# Mutating a helical minibinder against a DUF4274 protein

The starting design is a 94-residue minibinder that lays its third helix across a DUF4274 domain-containing protein from Bacillaceae. Structures and outcomes here are all computed, and none has been tested by experiment.

Target sequence: MQGKDFKFLEKLLSEMDEEKVIAQLSIIQDPFTLHVFAANYNWDNGFNIPFAILENKHCDLGTGLLLFYEGDGYILLVNEKEVLTSENKEWKIFLHTLYKKLMNLDFHSQQIAFDSGLTKVQKFKLQKENPSIEEVFINISQGVEVDTRVL

Starting design: DEEEEEIIEAYREILAFLEEGIEQVEDDDEELYEEIKAELRRRIDAFGAAIARSELGNDWDLYFARMHLRRKYRAFKQAYLQYRRARRERRRRR

This is the structural model for those sequences.
Amino acid sequence: MQGKDFKFLEKLLSEMDEEKVIAQLSIIQDPFTLHVFAANYNWDNGFNIPFAILENKHCDLGTGLLLFYEGDGYILLVNEKEVLTSENKEWKIFLHTLYKKLMNLDFHSQQIAFDSGLTKVQKFKLQKENPSIEEVFINISQGVEVDTRVL
Amino acid sequence: DEEEEEIIEAYREILAFLEEGIEQVEDDDEELYEEIKAELRRRIDAFGAAIARSELGNDWDLYFARMHLRRKYRAFKQAYLQYRRARRERRRRR
């Protein structure tokens, strides 16, 4: 990513008009730019923008994993009932949609490595509690590491 | 456990620094913002590294604490960017 991309992302992250943000996200063709935006997104702003990132046809698997863990998707892995009974309807819909995409590897590419930050012990416990857990949730995804804190 | 208490205290100190920084960003001091941002980033990284080196790194509560700090950091940056944008628009209208 170049300096022009950093200014573009800062402008987008500060934009108050949600429809404008979604429109701009829909035309991003670089999966790395989309990933850096996702990594810096303030989740207080809701789930419509994360959905728009997922629906971008250039969304990388690593970006999907980032959105999953940043959106508290681990709860779905360890305590599905907590998600199912939540009063937060948008969160439930977002997580289940994203979970299905991850299970099917329904992403454009696998160019960006994402590390959940789970320890070996935490991963082992997850696998014991959920023996059918797919490796996509456990392993670091294929690709290069991206410095998402340039912003 | 002394190690656990030190990690929890570090978490509380970062939260306090974040809240103080959020109040200060409204003064439109870009140099101060960059200094606060850099210090927050350093403290959050150190907190994560300390957890990873300890047996406490397996503790789900500390995993959540790390996630919480990162979310607050993103909210802090967005607040500043929005404040700066609004100020620039006011200066253009003068």

At one end of helix 3, the binder's W60 and Y63 cover the target's Y74 and L118. Midway along, its arginines pair with the target's E70 and D72, and the far end meets target residues E10 to M16. Helix 2 reaches the target's C-terminal tail. Each candidate is made from, and compared with, the incumbent, the best design so far.

## Q to L at position 78 and Q to S at position 82

Both mutations replace helix 3 glutamines. Q78 hydrogen-bonds to the target's N42, N45 and L13 backbone, while Q82 rests against its S14 and M16. The candidate is expected to be a weaker binder. L78 touches L13 and N42 but cannot form side-chain hydrogen bonds, and the short S82 hardly reaches the target. Either loss could be responsible.

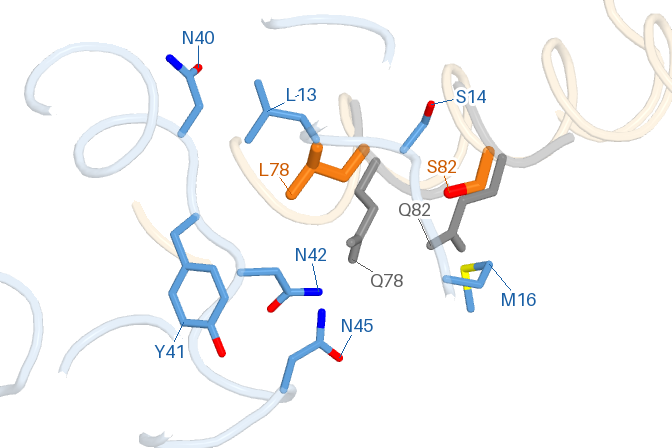
Positions 78 (Q to L) and 82 (Q to S) near target L13, S14, M16, N42 and N45, with old side chains gray, new ones orange and target residues blue. Throughout, dashed lines are the polar contacts of just the one model drawn; a bond that most other predictions lack is treated as absent in the text.

## N to Q at position 58 and Q to E at position 82

N58, in the loop before helix 3, touches the target's V121 and hydrogen-bonds to T119 and, through its backbone, Q122. It gives way to a longer amide, while Q82, against target S14 and M16, becomes acidic. A much weaker binder is expected. Q58 retains only the V121 contact. E82 keeps its neighbours, but the binder's Q78 and R85 lose hydrogen bonds nearby, so the cost may arise at either site.

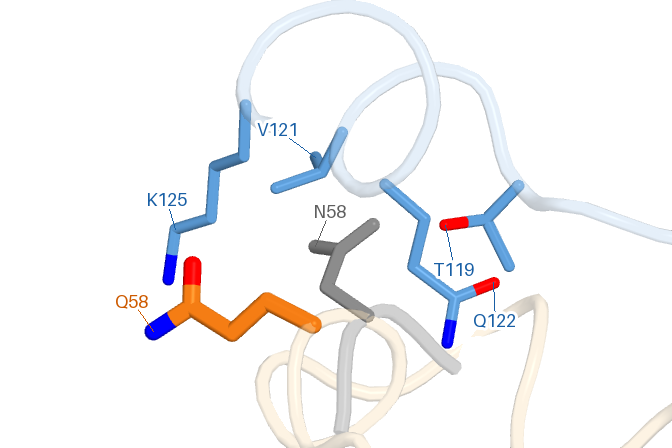
N to Q at position 58, with target T119, V121, Q122 and K125.

## N to A at position 58

Alanine alone removes the amide that bonds to the target's T119. Predicted binding is about unchanged, and the incumbent stays. A58 still touches V121, and the backbone of the binder's G57 takes over the bond to Q122, which may compensate.

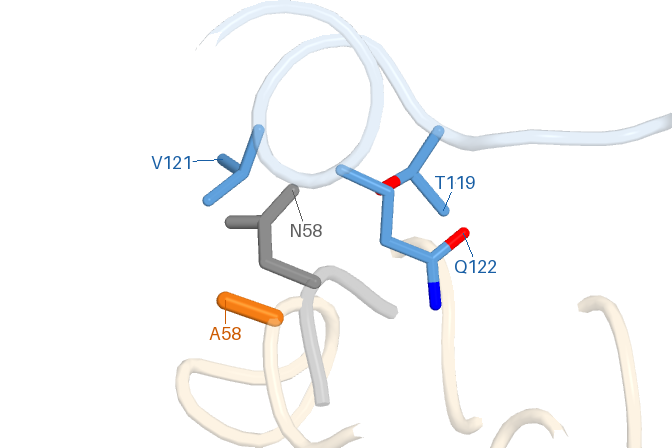
N to A at position 58, with target T119, V121 and Q122.

## N to T at position 58 and A to T at position 75

Threonines replace N58, the partner of target T119, V121 and Q122, and A75, which grazes target N42 and D44 from helix 3. This pair is expected to bind more weakly. Yet T58 keeps V121, the binder's G57 bonds to T119 and Q122, and T75 gains a hydrogen bond to N42. The contacts do not explain the decline.

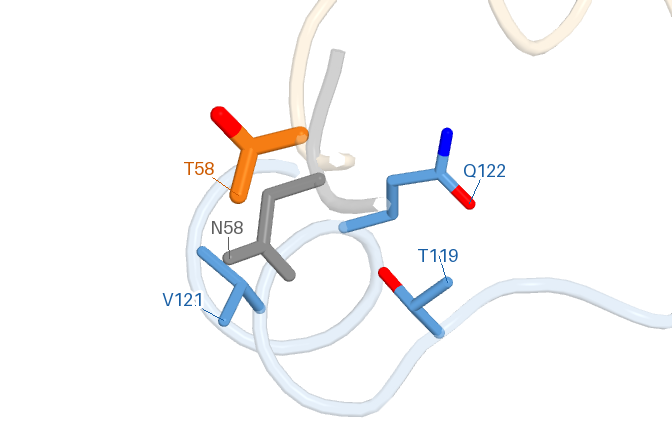
N to T at position 58, beside target T119, V121 and Q122.

## K to V at position 77

K77, on helix 3, hydrogen-bonds to the target's N40 and leans on L151. With valine there, the candidate is expected to be neither stronger nor weaker, and it is set aside. V77 loses the bond and only brushes L151, while the binder's K37 settles against that leucine. The N40 bond therefore seems dispensable.

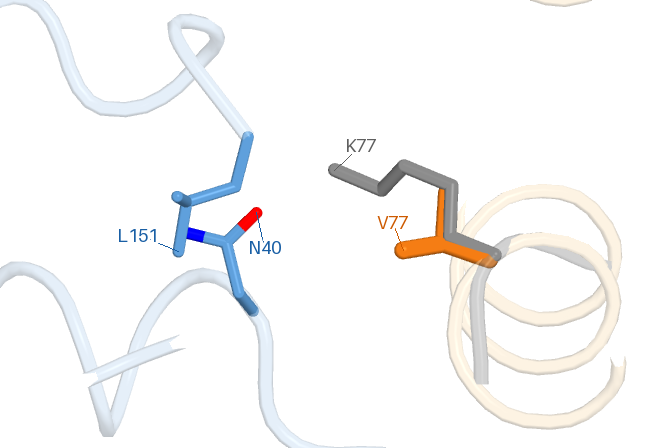
K to V at position 77, with target N40 and L151.

## N to K at position 58

Lysine puts a positive charge where N58 meets the target's T119, V121 and Q122. The prediction is a weaker binder. Only the V121 contact survives and, unlike with alanine, G57 supplies no replacement bond. Repulsion from the target's nearby K125 may add to the cost.

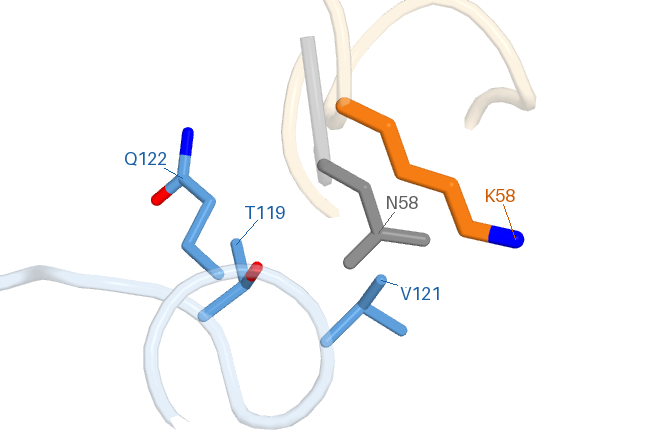
N to K at position 58, facing target T119, V121 and Q122.

## A to S at position 75 and Q to A at position 82

Serine replaces A75, at the fringe of target N42 and D44, and alanine replaces Q82, against S14 and M16. The result is expected to be a far weaker binder. S75 remains marginal, A82 has no lasting contact, and the binder's R85 no longer lies against E15. Lost coverage of this patch is a plausible cause, although neither mutation is isolated.

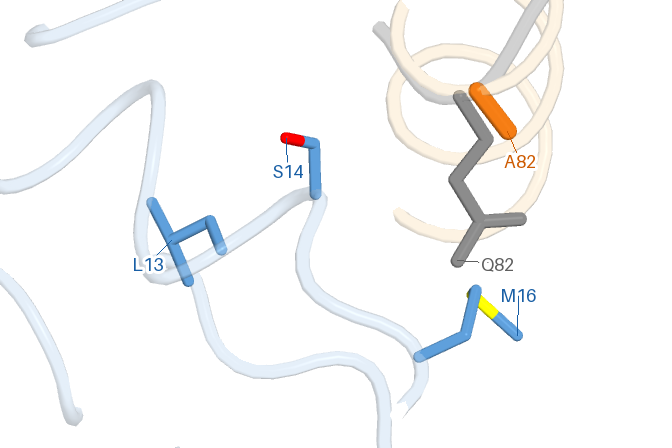
Q to A at position 82, with target L13, S14 and M16.

## N to Y at position 58

An aromatic ring replaces the amide beside the target's T119, V121 and Q122. Expected binding holds level, leaving the incumbent in place. Y58 touches V121, and the binder's G57 backbone bonds to T119 and Q122. The site evidently has room for bulk, without rewarding it.

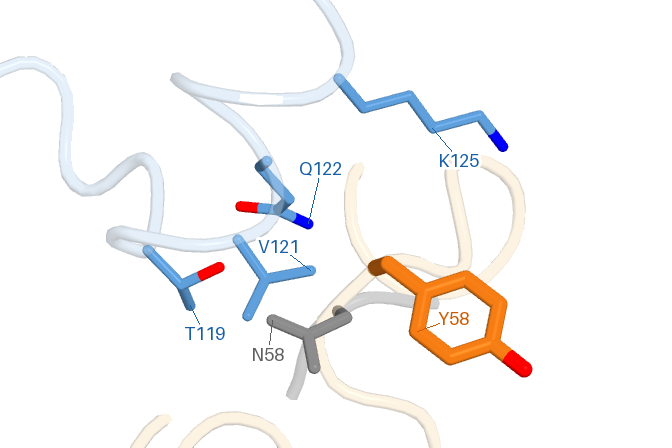
N to Y at position 58, near target T119, V121, Q122 and K125.

## R to Y at position 41

R41, on helix 2, lies along the target's R149 and hydrogen-bonds to its backbone, despite their like charges. The tyrosine candidate is expected to be a weaker binder. Y41 preserves the packing but not the bond, which suggests that arginine's polar interactions outweigh the repulsion.

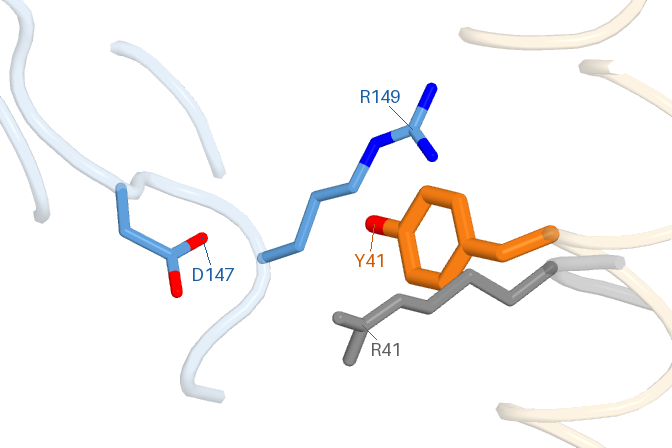
R to Y at position 41, with target D147 and R149.

## R to Y at position 66 and Q to W at position 78

Aromatics replace two helix 3 residues: R66, which skims the target's G117, and Q78, bonded to L13, N42 and N45. Little change in binding is predicted, and neither mutation is kept. Y66 makes no persistent contact. W78 retains the L13 backbone bond, as its ring NH allows and leucine could not, and covers M16, N42 and N45, perhaps offsetting the lost bonds.

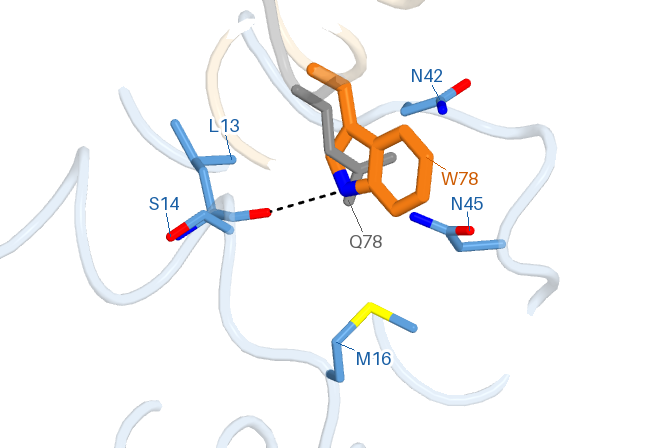
Q to W at position 78, among target L13, S14, M16, N42 and N45.

## Y to E at position 63

The ring of Y63 sits against the target's Y74 and L118. Glutamate in its place is expected to give a weaker binder. E63 loses both contacts and merely grazes Q122, probably because a smaller, charged side chain suits this hydrophobic patch poorly.

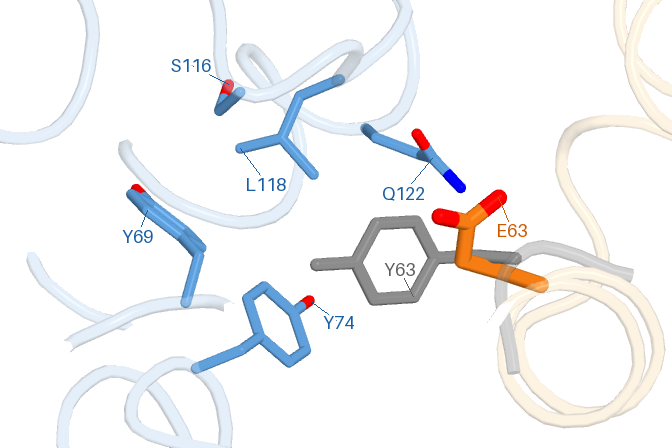
Y to E at position 63, with target Y69, Y74, S116, L118 and Q122.

## F to G at position 64

Glycine removes the helix 3 ring that also contacts the target's Y74. The candidate is expected to be a stronger binder and becomes the incumbent. G64 scarcely touches Y74, but the binder's W60 now reaches V78, Y63 bonds to the S116 backbone, and R71 meets W43. Glycine usually destabilizes helices, so the gain may come from relieved crowding that lets the neighbours settle.

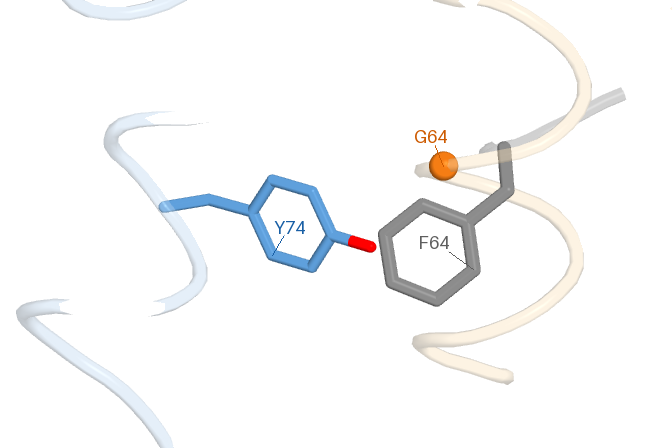
F to G at position 64, beside target Y74.

## R to Q at position 12 and M to R at position 67

With G64 carried forward, glutamine replaces R12, on helix 1 and clear of the target, and arginine replaces M67, which lies against target E70. The candidate is expected to bind about as well and is not adopted. Q12 stays clear, while R67 touches Y69 and forms a salt bridge with E70. The binder's R70 loses its own bridge to E70, so one arginine seems simply to displace another.

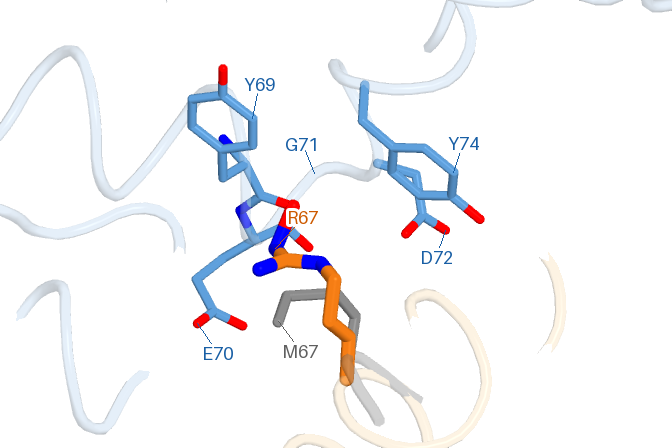
M to R at position 67, with target Y69, E70, G71, D72 and Y74.

## K to F at position 37 and N to D at position 58

K37, on helix 2, hydrogen-bonds to the backbone of the target's L151, and N58 engages T119, V121 and Q122. With phenylalanine and aspartate in their places, a stronger binder is expected, and both pass into the new incumbent. F37 and the binder's Y80 now press against L151, while D58 keeps V121 and forms a salt bridge with K125. Hydrophobic cover and complementary charge could each help, but their shares cannot be separated.

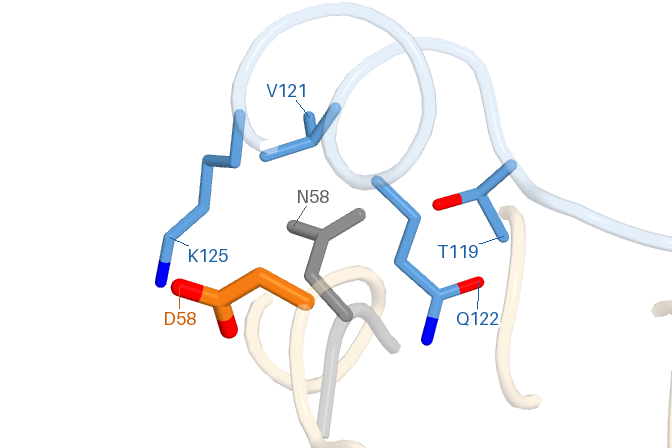
N to D at position 58, with target T119, V121, Q122 and K125.

## K to Q at position 77

In this incumbent, K77 hydrogen-bonds to the target's N40 and V150 backbone. Glutamine leaves predicted binding much the same, so lysine stays. Q77 keeps the N40 bond and nestles against V150 and L151. As with valine, the charge appears unnecessary.

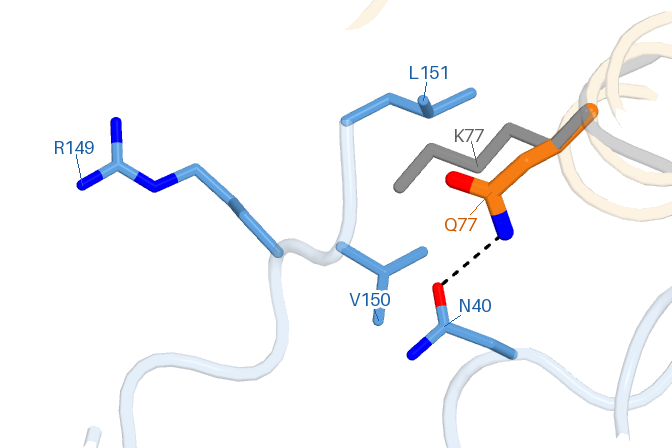
K to Q at position 77, with target N40, R149, V150 and L151.

## Y to F at position 63 and Y to I at position 80

Two helix 3 tyrosines change. Y63 covers the target's Y74 and L118 and bonds to the S116 backbone, while Y80 rests on L151. The candidate is expected to be a much weaker binder. F63 keeps its packing and adds Y69 but lacks the hydroxyl for the S116 bond, and I80 hardly reaches L151. Either loss, or both, may account for the drop.

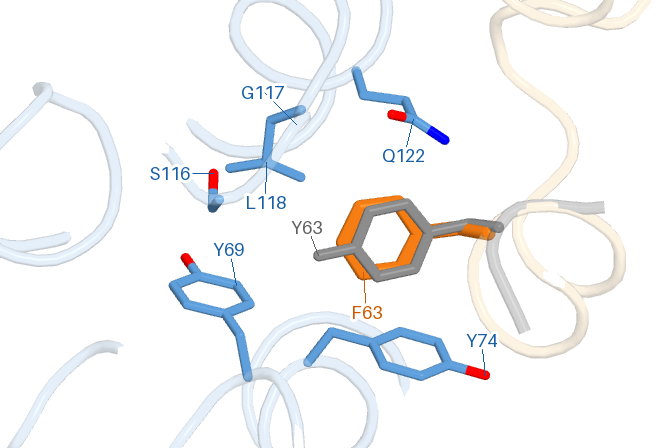
Y to F at position 63, with target Y69, Y74, S116, G117, L118 and Q122.

## The resulting design and the target's preferences

The best design carries F to G at position 64, K to F at position 37 and N to D at position 58. Its interface is predicted with confidence, and it is expected to be a far stronger binder than the start.

Final design: DEEEEEIIEAYREILAFLEEGIEQVEDDDEELYEEIFAELRRRIDAFGAAIARSELGDDWDLYGARMHLRRKYRAFKQAYLQYRRARRERRRRR

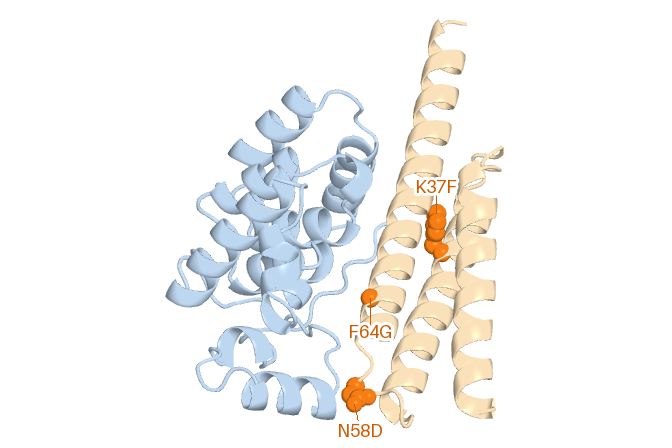
The final complex, with the target pale blue, the binder pale orange and side chains that differ from the start as orange spheres.

The predictions favor aromatic binder residues, W60 and Y63, over the target's Y74 and L118, with glycine preferred to a further ring at position 64. Paired mutations point to aromatics at positions 37 and 80 around the target's L151, and an acid at position 58 facing its K125.

The polar interface rests on the binder's R70, R71 and R74 against target E70 and D72, and its R84 and R85 against target E10 and E15, although these arginines are never mutated. The predictions also favor keeping R41, a hydrogen-bond donor at position 78 and glutamine at position 82, the last two on paired evidence only. Position 77 is tolerant. They argue against lysine at position 58, glutamate at 63, tyrosine at 41, and changing Y63 and Y80 together to phenylalanine and isoleucine.